# Reshaping a minibinder for a BlaI/MecI/CopY family regulator

Our target is a BlaI/MecI/CopY family transcriptional regulator.

Target sequence: MASNTHDPAELGELERDILSIVWRLGMVTADKAREELNRPLKDSTVRTVLRRLEEKGYLTHTVDDRTFIYKPAESRQRVAGRAAKRIVDWFCDGSVEALLVGMVDSKVLDQAELQRLATRISDAQKQSAKRNTSGENKREAKR

Starting minibinder: SRELTSEELDDLFAFFLARQASRIDRTPARRRARGPGAPFTEAERRELESIKQEVYRGIRRYLRAKEAAQ

Computed backbone of the complex, before any changes:
């Protein structure tokens, strides 16, 4: 039945390539995805992969003038942010510090890598604060 | 195989994180934890630990790939 979906870790190279194209471009038709692959593939092959990715929940489509336009089921940033928060909440009690310490304790990171990462996080927080202050286009004027 | 761009690495990492979060959501432990509940069973703890270690390895792989791209 339709519930016999493969583990996402089992995605083939072509499926990963097409998913990356859709994430990068935001919206694609099958023709555009085929063009971006730079390989001699049939239209039917690309359409089949796009449909399978949608069935697995990675993509959705809309219809424009009888043509399917595929896009990620959610934006990359929203997906990544929500996933990261859930992972940190479950494994690290909501603490990014605990995540980093756990990686060092498990010998996934060493001390020098941890220090570099901490510096990058500090810089990113300063960048994000500046972007939120100047980059948001909030209209306080009434409409 | 081919070299991945910095943007492609970010795409794959976002996909990887979403997959791990989805795996957590589908565990019996996650469904029980939504309400007041009993402690996790040994099997549930092992499954969550396995996911956690895969997350750590995926983060390491991403960080190393980003460093190599500098």
């Amino acid at each position: 039945m339709a519930s016999n979906t493969h583990d996402p870790a089992e995605l083939g190279e072509l499926e990963r390539d097409i998913l990356s194209i859709v994430w990068r471009l935001g919206m694609v038709t099958a023709d555009k995805a085929r063009e971006e692959l730079n390989r001699p593939l049939k239209d039917s092959t690309v359409r089949t992969v796009l449909r399978r990715l949608e069935e697995k929940g990675y993509l959705t489509h809309t219809v424009d003038d009888r043509t399917f336009i595929y896009k990620p089921a959610e934006s990359r940033q929203r997906v990544a942010g929500r996933a990261a928060k859930r992972i940190v909440d479950w494994f690290c009690d909501g603490s990014v510090e605990a995540l980093l310490v756990g990686m060092v304790d498990s010998k996934v990171l060493d001390q020098a890598e941890l220090q570099r990462l901490a510096t990058r996080i500090s810089d990113a927080q300063k960048q994000s604060a500046k972007r939120n202050t100047s980059g948001e286009n909030k209209r306080e004027a009434k409409r | 195989s081919r070299e991945l761009t910095s943007e492609e690495l970010d795409d794959l990492f976002a996909f990887f994180l979403a997959r791990q979060a989805s795996r957590i959501d589908r565990t019996p432990a996650r469904r029980r934890a939504r309400g007041p509940g009993a402690p996790f069973t040994e099997a549930e703890r092992r499954e969550l630990e396995s996911i956690k270690q895969e997350v750590y390895r995926g983060i390491r792989r991403y960080l190393r790939a980003k460093e190599a791209a500098q």

However plausible, the structures and binding effects that follow are computed predictions, not measurements.

## Trial 1: A33R

Let's begin with A33R, in the binder's first helix. The starting design has no reliably placed complex, so we cannot say what A33 touches. Built from that design, the variant is predicted to be the weaker binder. Its placement is also uncertain, leaving no contacts to explain why. We keep the start.

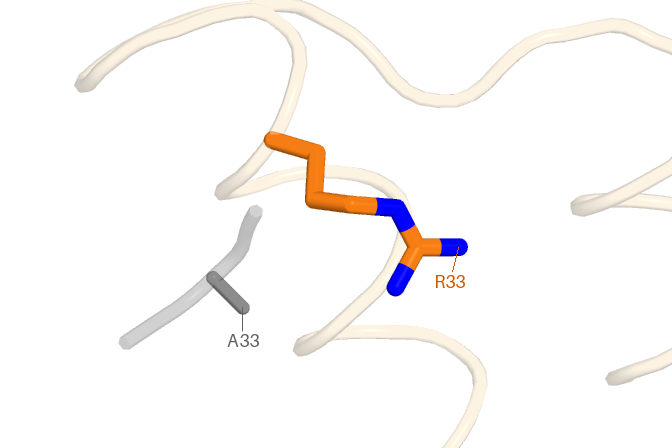
A33R, with the old binder overlaid on the new pose: old side chain gray, new one orange, and no target residue, otherwise blue, near enough to draw. The close-ups each come from a single predicted structure, whose polar contacts are dashed; only those that persist from model to model count as bonds in the text.

## Trial 2: Y56N

In the second helix, Y56N trades a ring with unknown partners for a small amide. Its predicted effect, relative to the start, is to reduce binding. Again, no trustworthy geometry offers a reason, and Y56 stays.

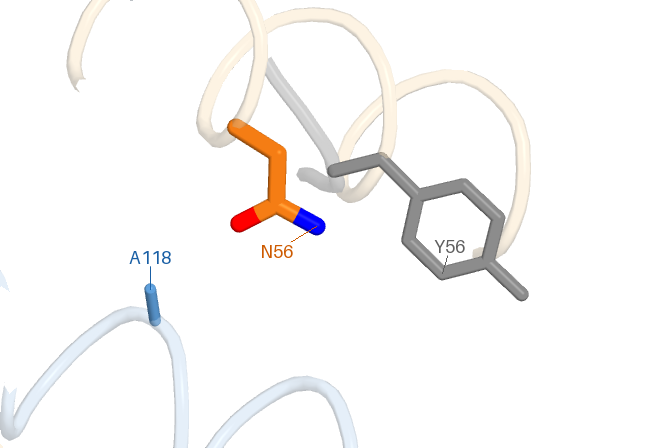
Y56N with target A118, the old binder overlaid on the new pose.

## Trial 3: L48M and I59G

Now we replace two second-helix residues, neither with known contacts. L48M and I59G leave the modelled hold looser than the start's. The complex remains unsettled. Glycine may destabilize the helix, but we cannot separate the replacements, and we keep neither.

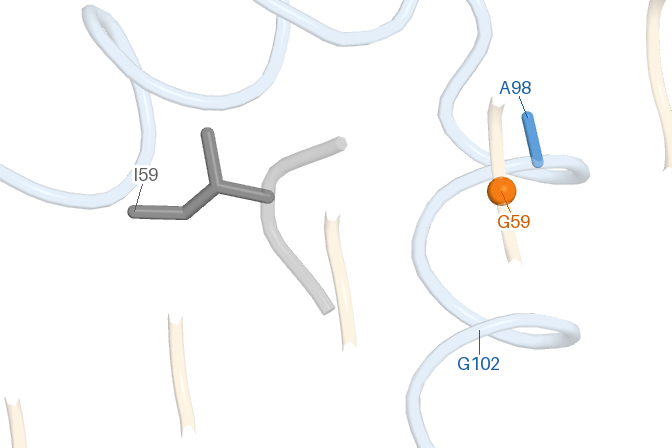
I59G with target A98 and G102, the old binder overlaid on the new pose.

## Trial 4: P28L

P28 is a first-helix proline, also without assignable partners. If P28L is made, binding is expected to be far better than the start's. The binder now docks convincingly, with L28 against target W90. Leucine plausibly helps twice, covering the tryptophan with a nonpolar side chain and suiting a helix better than proline does. This becomes the best design so far.

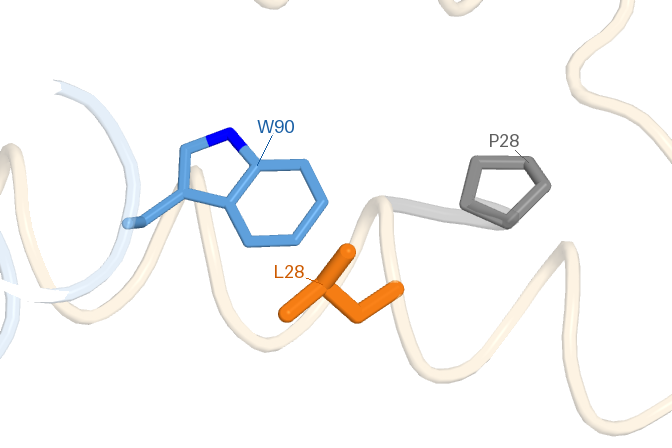
P28L with target W90, the old binder overlaid on the new pose.

## Trial 5: F15R

The binder's F15, in the first helix, rests against target R16, L19 and W23. Apply F15R, and predicted binding falls steeply from the best design so far. The defined docking disappears. A positive charge probably sits poorly beside a leucine and another arginine, so F15 stays.

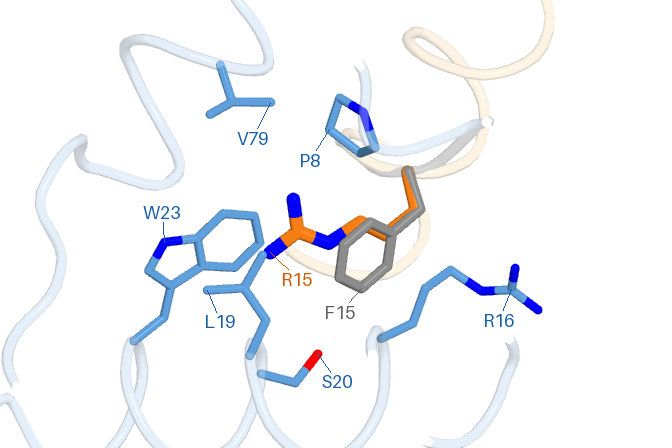
F15R overlaid on the earlier pose, with target residues including R16, L19 and W23.

## Trial 6: K52T

On the second helix, K52 lies against target F91. The K52T variant, built from the best design so far, is predicted to bind much more weakly. It has no dependable placement. Short, branched threonine may lack the reach of lysine's hydrocarbon stem, and it is less comfortable in a helix. We discard it.

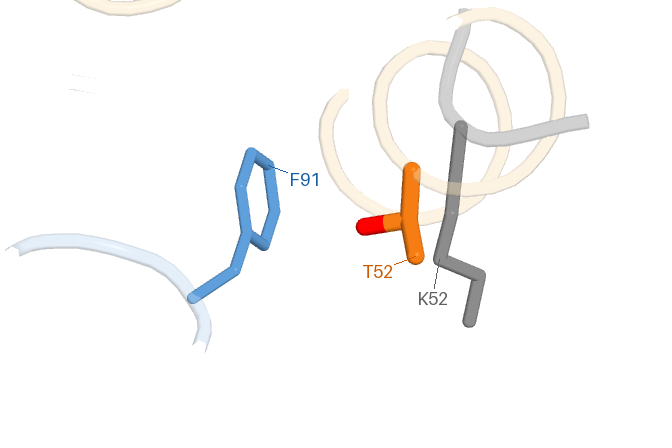
K52T with target F91.

## Trial 7: R60Y

Further along, R60 touches target V108 and hydrogen-bonds to its backbone. What R60Y does to predicted binding, against the best design so far, is essentially nothing. The tyrosine contacts target V108, L109 and E113, hydrogen-bonding to E113. One set of interactions seems to compensate for the other, and we retain R60.

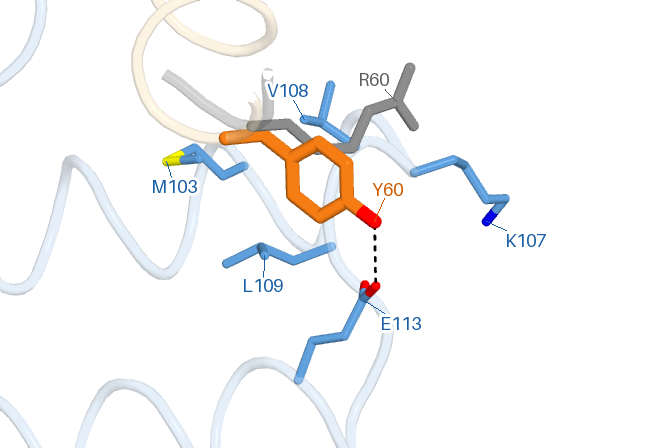
R60Y with target residues including V108, L109 and E113.

## Trial 8: L17R

Back in the first helix, L17 nestles against target A80 and I87. L17R leaves the modelled hold far looser than in the best design so far. No clear binding arrangement survives, presumably because burying a charge on this nonpolar patch is costly. L17 stays.

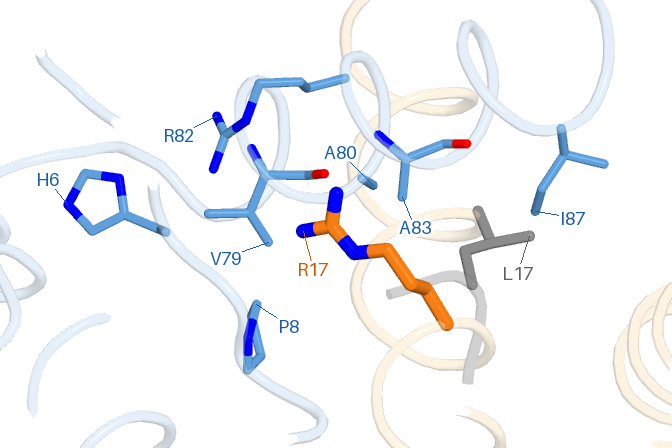
L17R overlaid on the earlier pose, with target residues including A80, A83 and I87.

## Trial 9: A18Y and I24V

In the same helix, A18 touches target P8, while I24 meets target I87, W90 and F91. If A18Y and I24V are made, binding is expected to be far poorer than for the best design so far. The docking becomes uncertain. Tyrosine might crowd its site, or valine might leave a gap; we cannot tell which, and drop both.

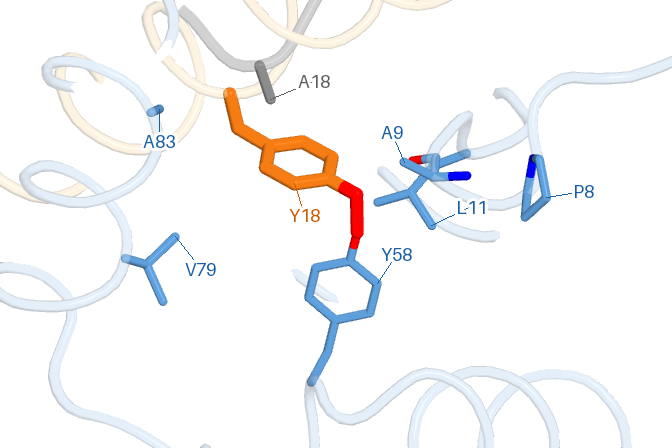
A18Y with target residues including P8, L11, Y58 and V79.

## Trial 10: R19A and A21S

Nearby, R19 has no lasting target partner, and A21 touches target A83 and R86. Apply R19A and A21S, and predicted binding stays about level with the best design so far. The new A19 reaches target P8, and S21 keeps alanine's neighbors, probably because it is similarly small. Neither is carried forward.

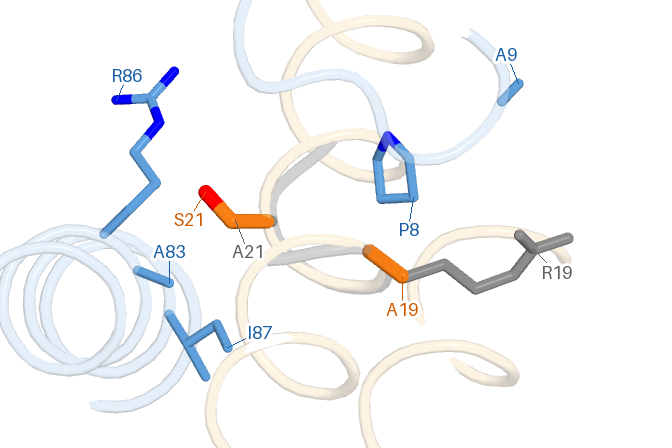
A21S and R19A with target residues including P8, A83 and R86.

## Trial 11: F15M

We return to F15 and its target partners R16, L19 and W23. The F15M variant is predicted to be a far weaker binder than the best design so far. Methionine retains only L19, while binder D11 shifts its packing from target S20 to R76. Being nonpolar is apparently insufficient here: the site seems to need a broad, rigid ring. We keep phenylalanine.

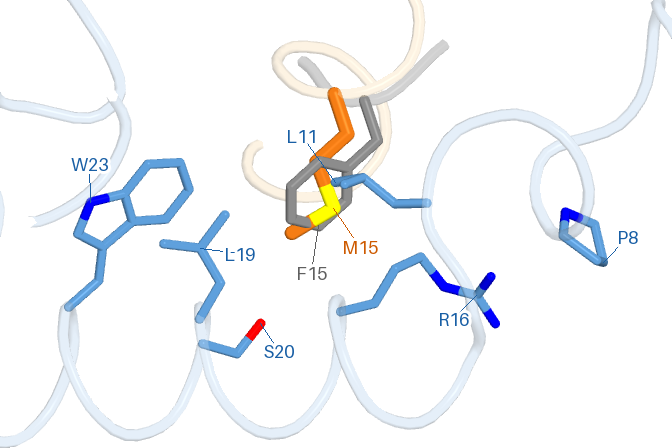
F15M with target residues including R16, L19, S20 and W23.

## Trial 12: I51V and Y56A

In the second helix, I51 contacts target F91, and Y56 spans target L99, G102, M103, S106 and V108. What I51V and Y56A do to predicted binding is reduce it sharply from the best design so far. The binder loses its settled position. Removing such a well-surrounded ring is a plausible cause, though trimming I51 could contribute. Both are dropped.

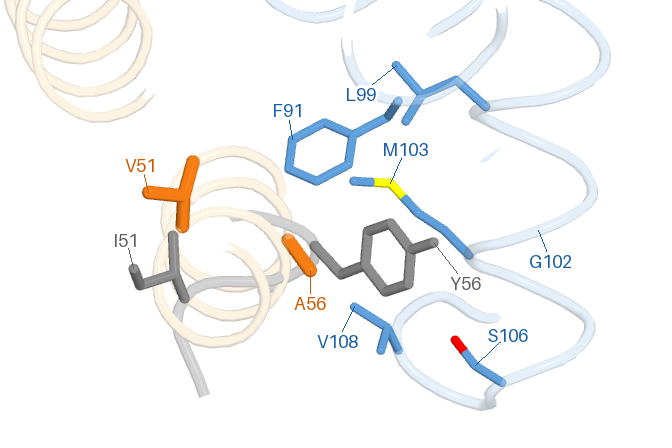
Y56A and I51V with target F91, L99, G102, M103, S106 and V108.

## Trial 13: L48A

Earlier in that helix, L48 leans on target W90. L48A leaves the computed hold looser than in the best design so far. Alanine only grazes target W90 and F91, and binder A14 loses touch with target W23. A methyl group seems too small to cover these rings, so L48 stays.

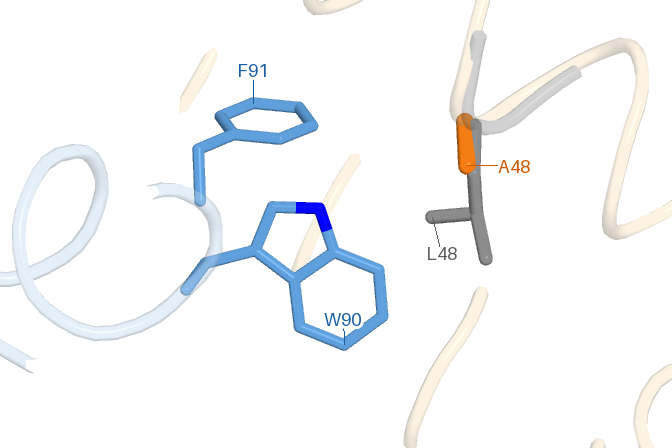
L48A with target W90 and F91.

## Trial 14: D11W and A18F

In the first helix, D11 hydrogen-bonds to target S20, touches W23 and forms a salt bridge with R76; binder A18 touches target P8. With D11W and A18F, binding is expected to be poorer than for the best design so far. W11 lies against target W23 and R76, and F18 reaches target Y58. The added packing may not repay the lost polar bonds, but either replacement could be responsible. We keep neither.

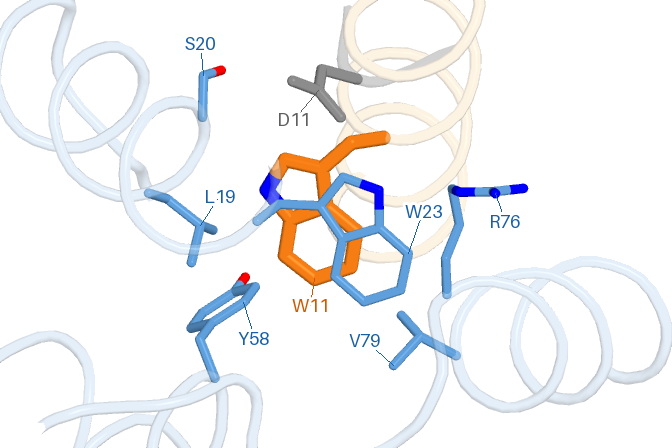
D11W with target residues including S20, W23 and R76.

## Trial 15: K52L

Consider again the second helix's K52, beside target F91. Apply K52L, and predicted binding rises above the best design so far. Leucine still contacts F91, although binder A14 slips away from target W23. With no new partner to explain the gain, we can only infer that leucine suits the ring, lacking lysine's charge and offering more nonpolar surface than threonine. K52L joins P28L.

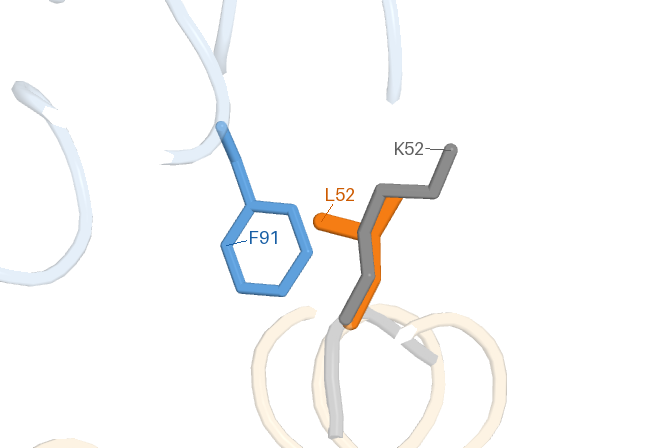
K52L with target F91.

## Trial 16: A18M and R57Y

In this updated design, first-helix A18 only brushes target A9 and A83, and second-helix R57 scarcely reaches target V108. The variant with A18M and R57Y is predicted to bind more strongly than the best design so far. M18 settles against target L11, Y58 and V79, Y57 rests on target V108, and binder A14 regains target W23. Both replacements plausibly fill loosely packed spots, though neither can take the credit alone. We keep both.

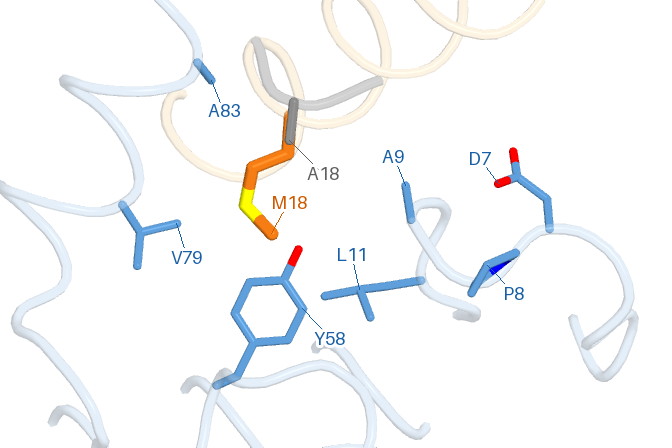
A18M with target residues including L11, Y58 and V79.

## The design with A18M, P28L, K52L and R57Y

Our overall best carries these four replacements and is predicted to bind far better than the start, through a confidently modelled interface.

Its sequence: SRELTSEELDDLFAFFLMRQASRIDRTLARRRARGPGAPFTEAERRELESILQEVYYGIRRYLRAKEAAQ

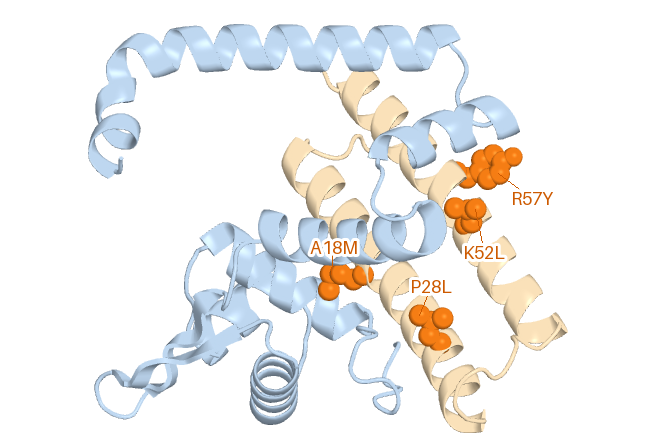
The whole final complex, target pale blue and binder pale orange, with side chains that differ from the start as orange spheres.

So what does this target want? The predictions favor nonpolar side chains from both helices around target I87, W90 and F91. The binder supplies L17, I24, L28, L48, I51 and L52, and single replacements support each of those leucines. The models also favor a phenylalanine ring at binder position 15, against target L19 and W23. On the less direct evidence of paired replacements, they favor flexible methionine at 18 and tyrosines at 56 and 57, beside target V108.

Around this core, the modelled charges complement each other. Binder D10 and D11 pair with target R76, D25 with target R86, R26 with target D7 and E10, R64 with target E113, and E67 with target R116, although no trial isolates these. Binder position 60 accepts arginine or tyrosine, each supplying a hydrogen bond.

In the binder, the predictions argue against proline at 28, arginine at 15 or 17, methionine at 15, and short side chains at 48 or 52. More tentatively, they discourage removing the ring at 56, giving up the aspartate at 11, or placing an aromatic ring at 18.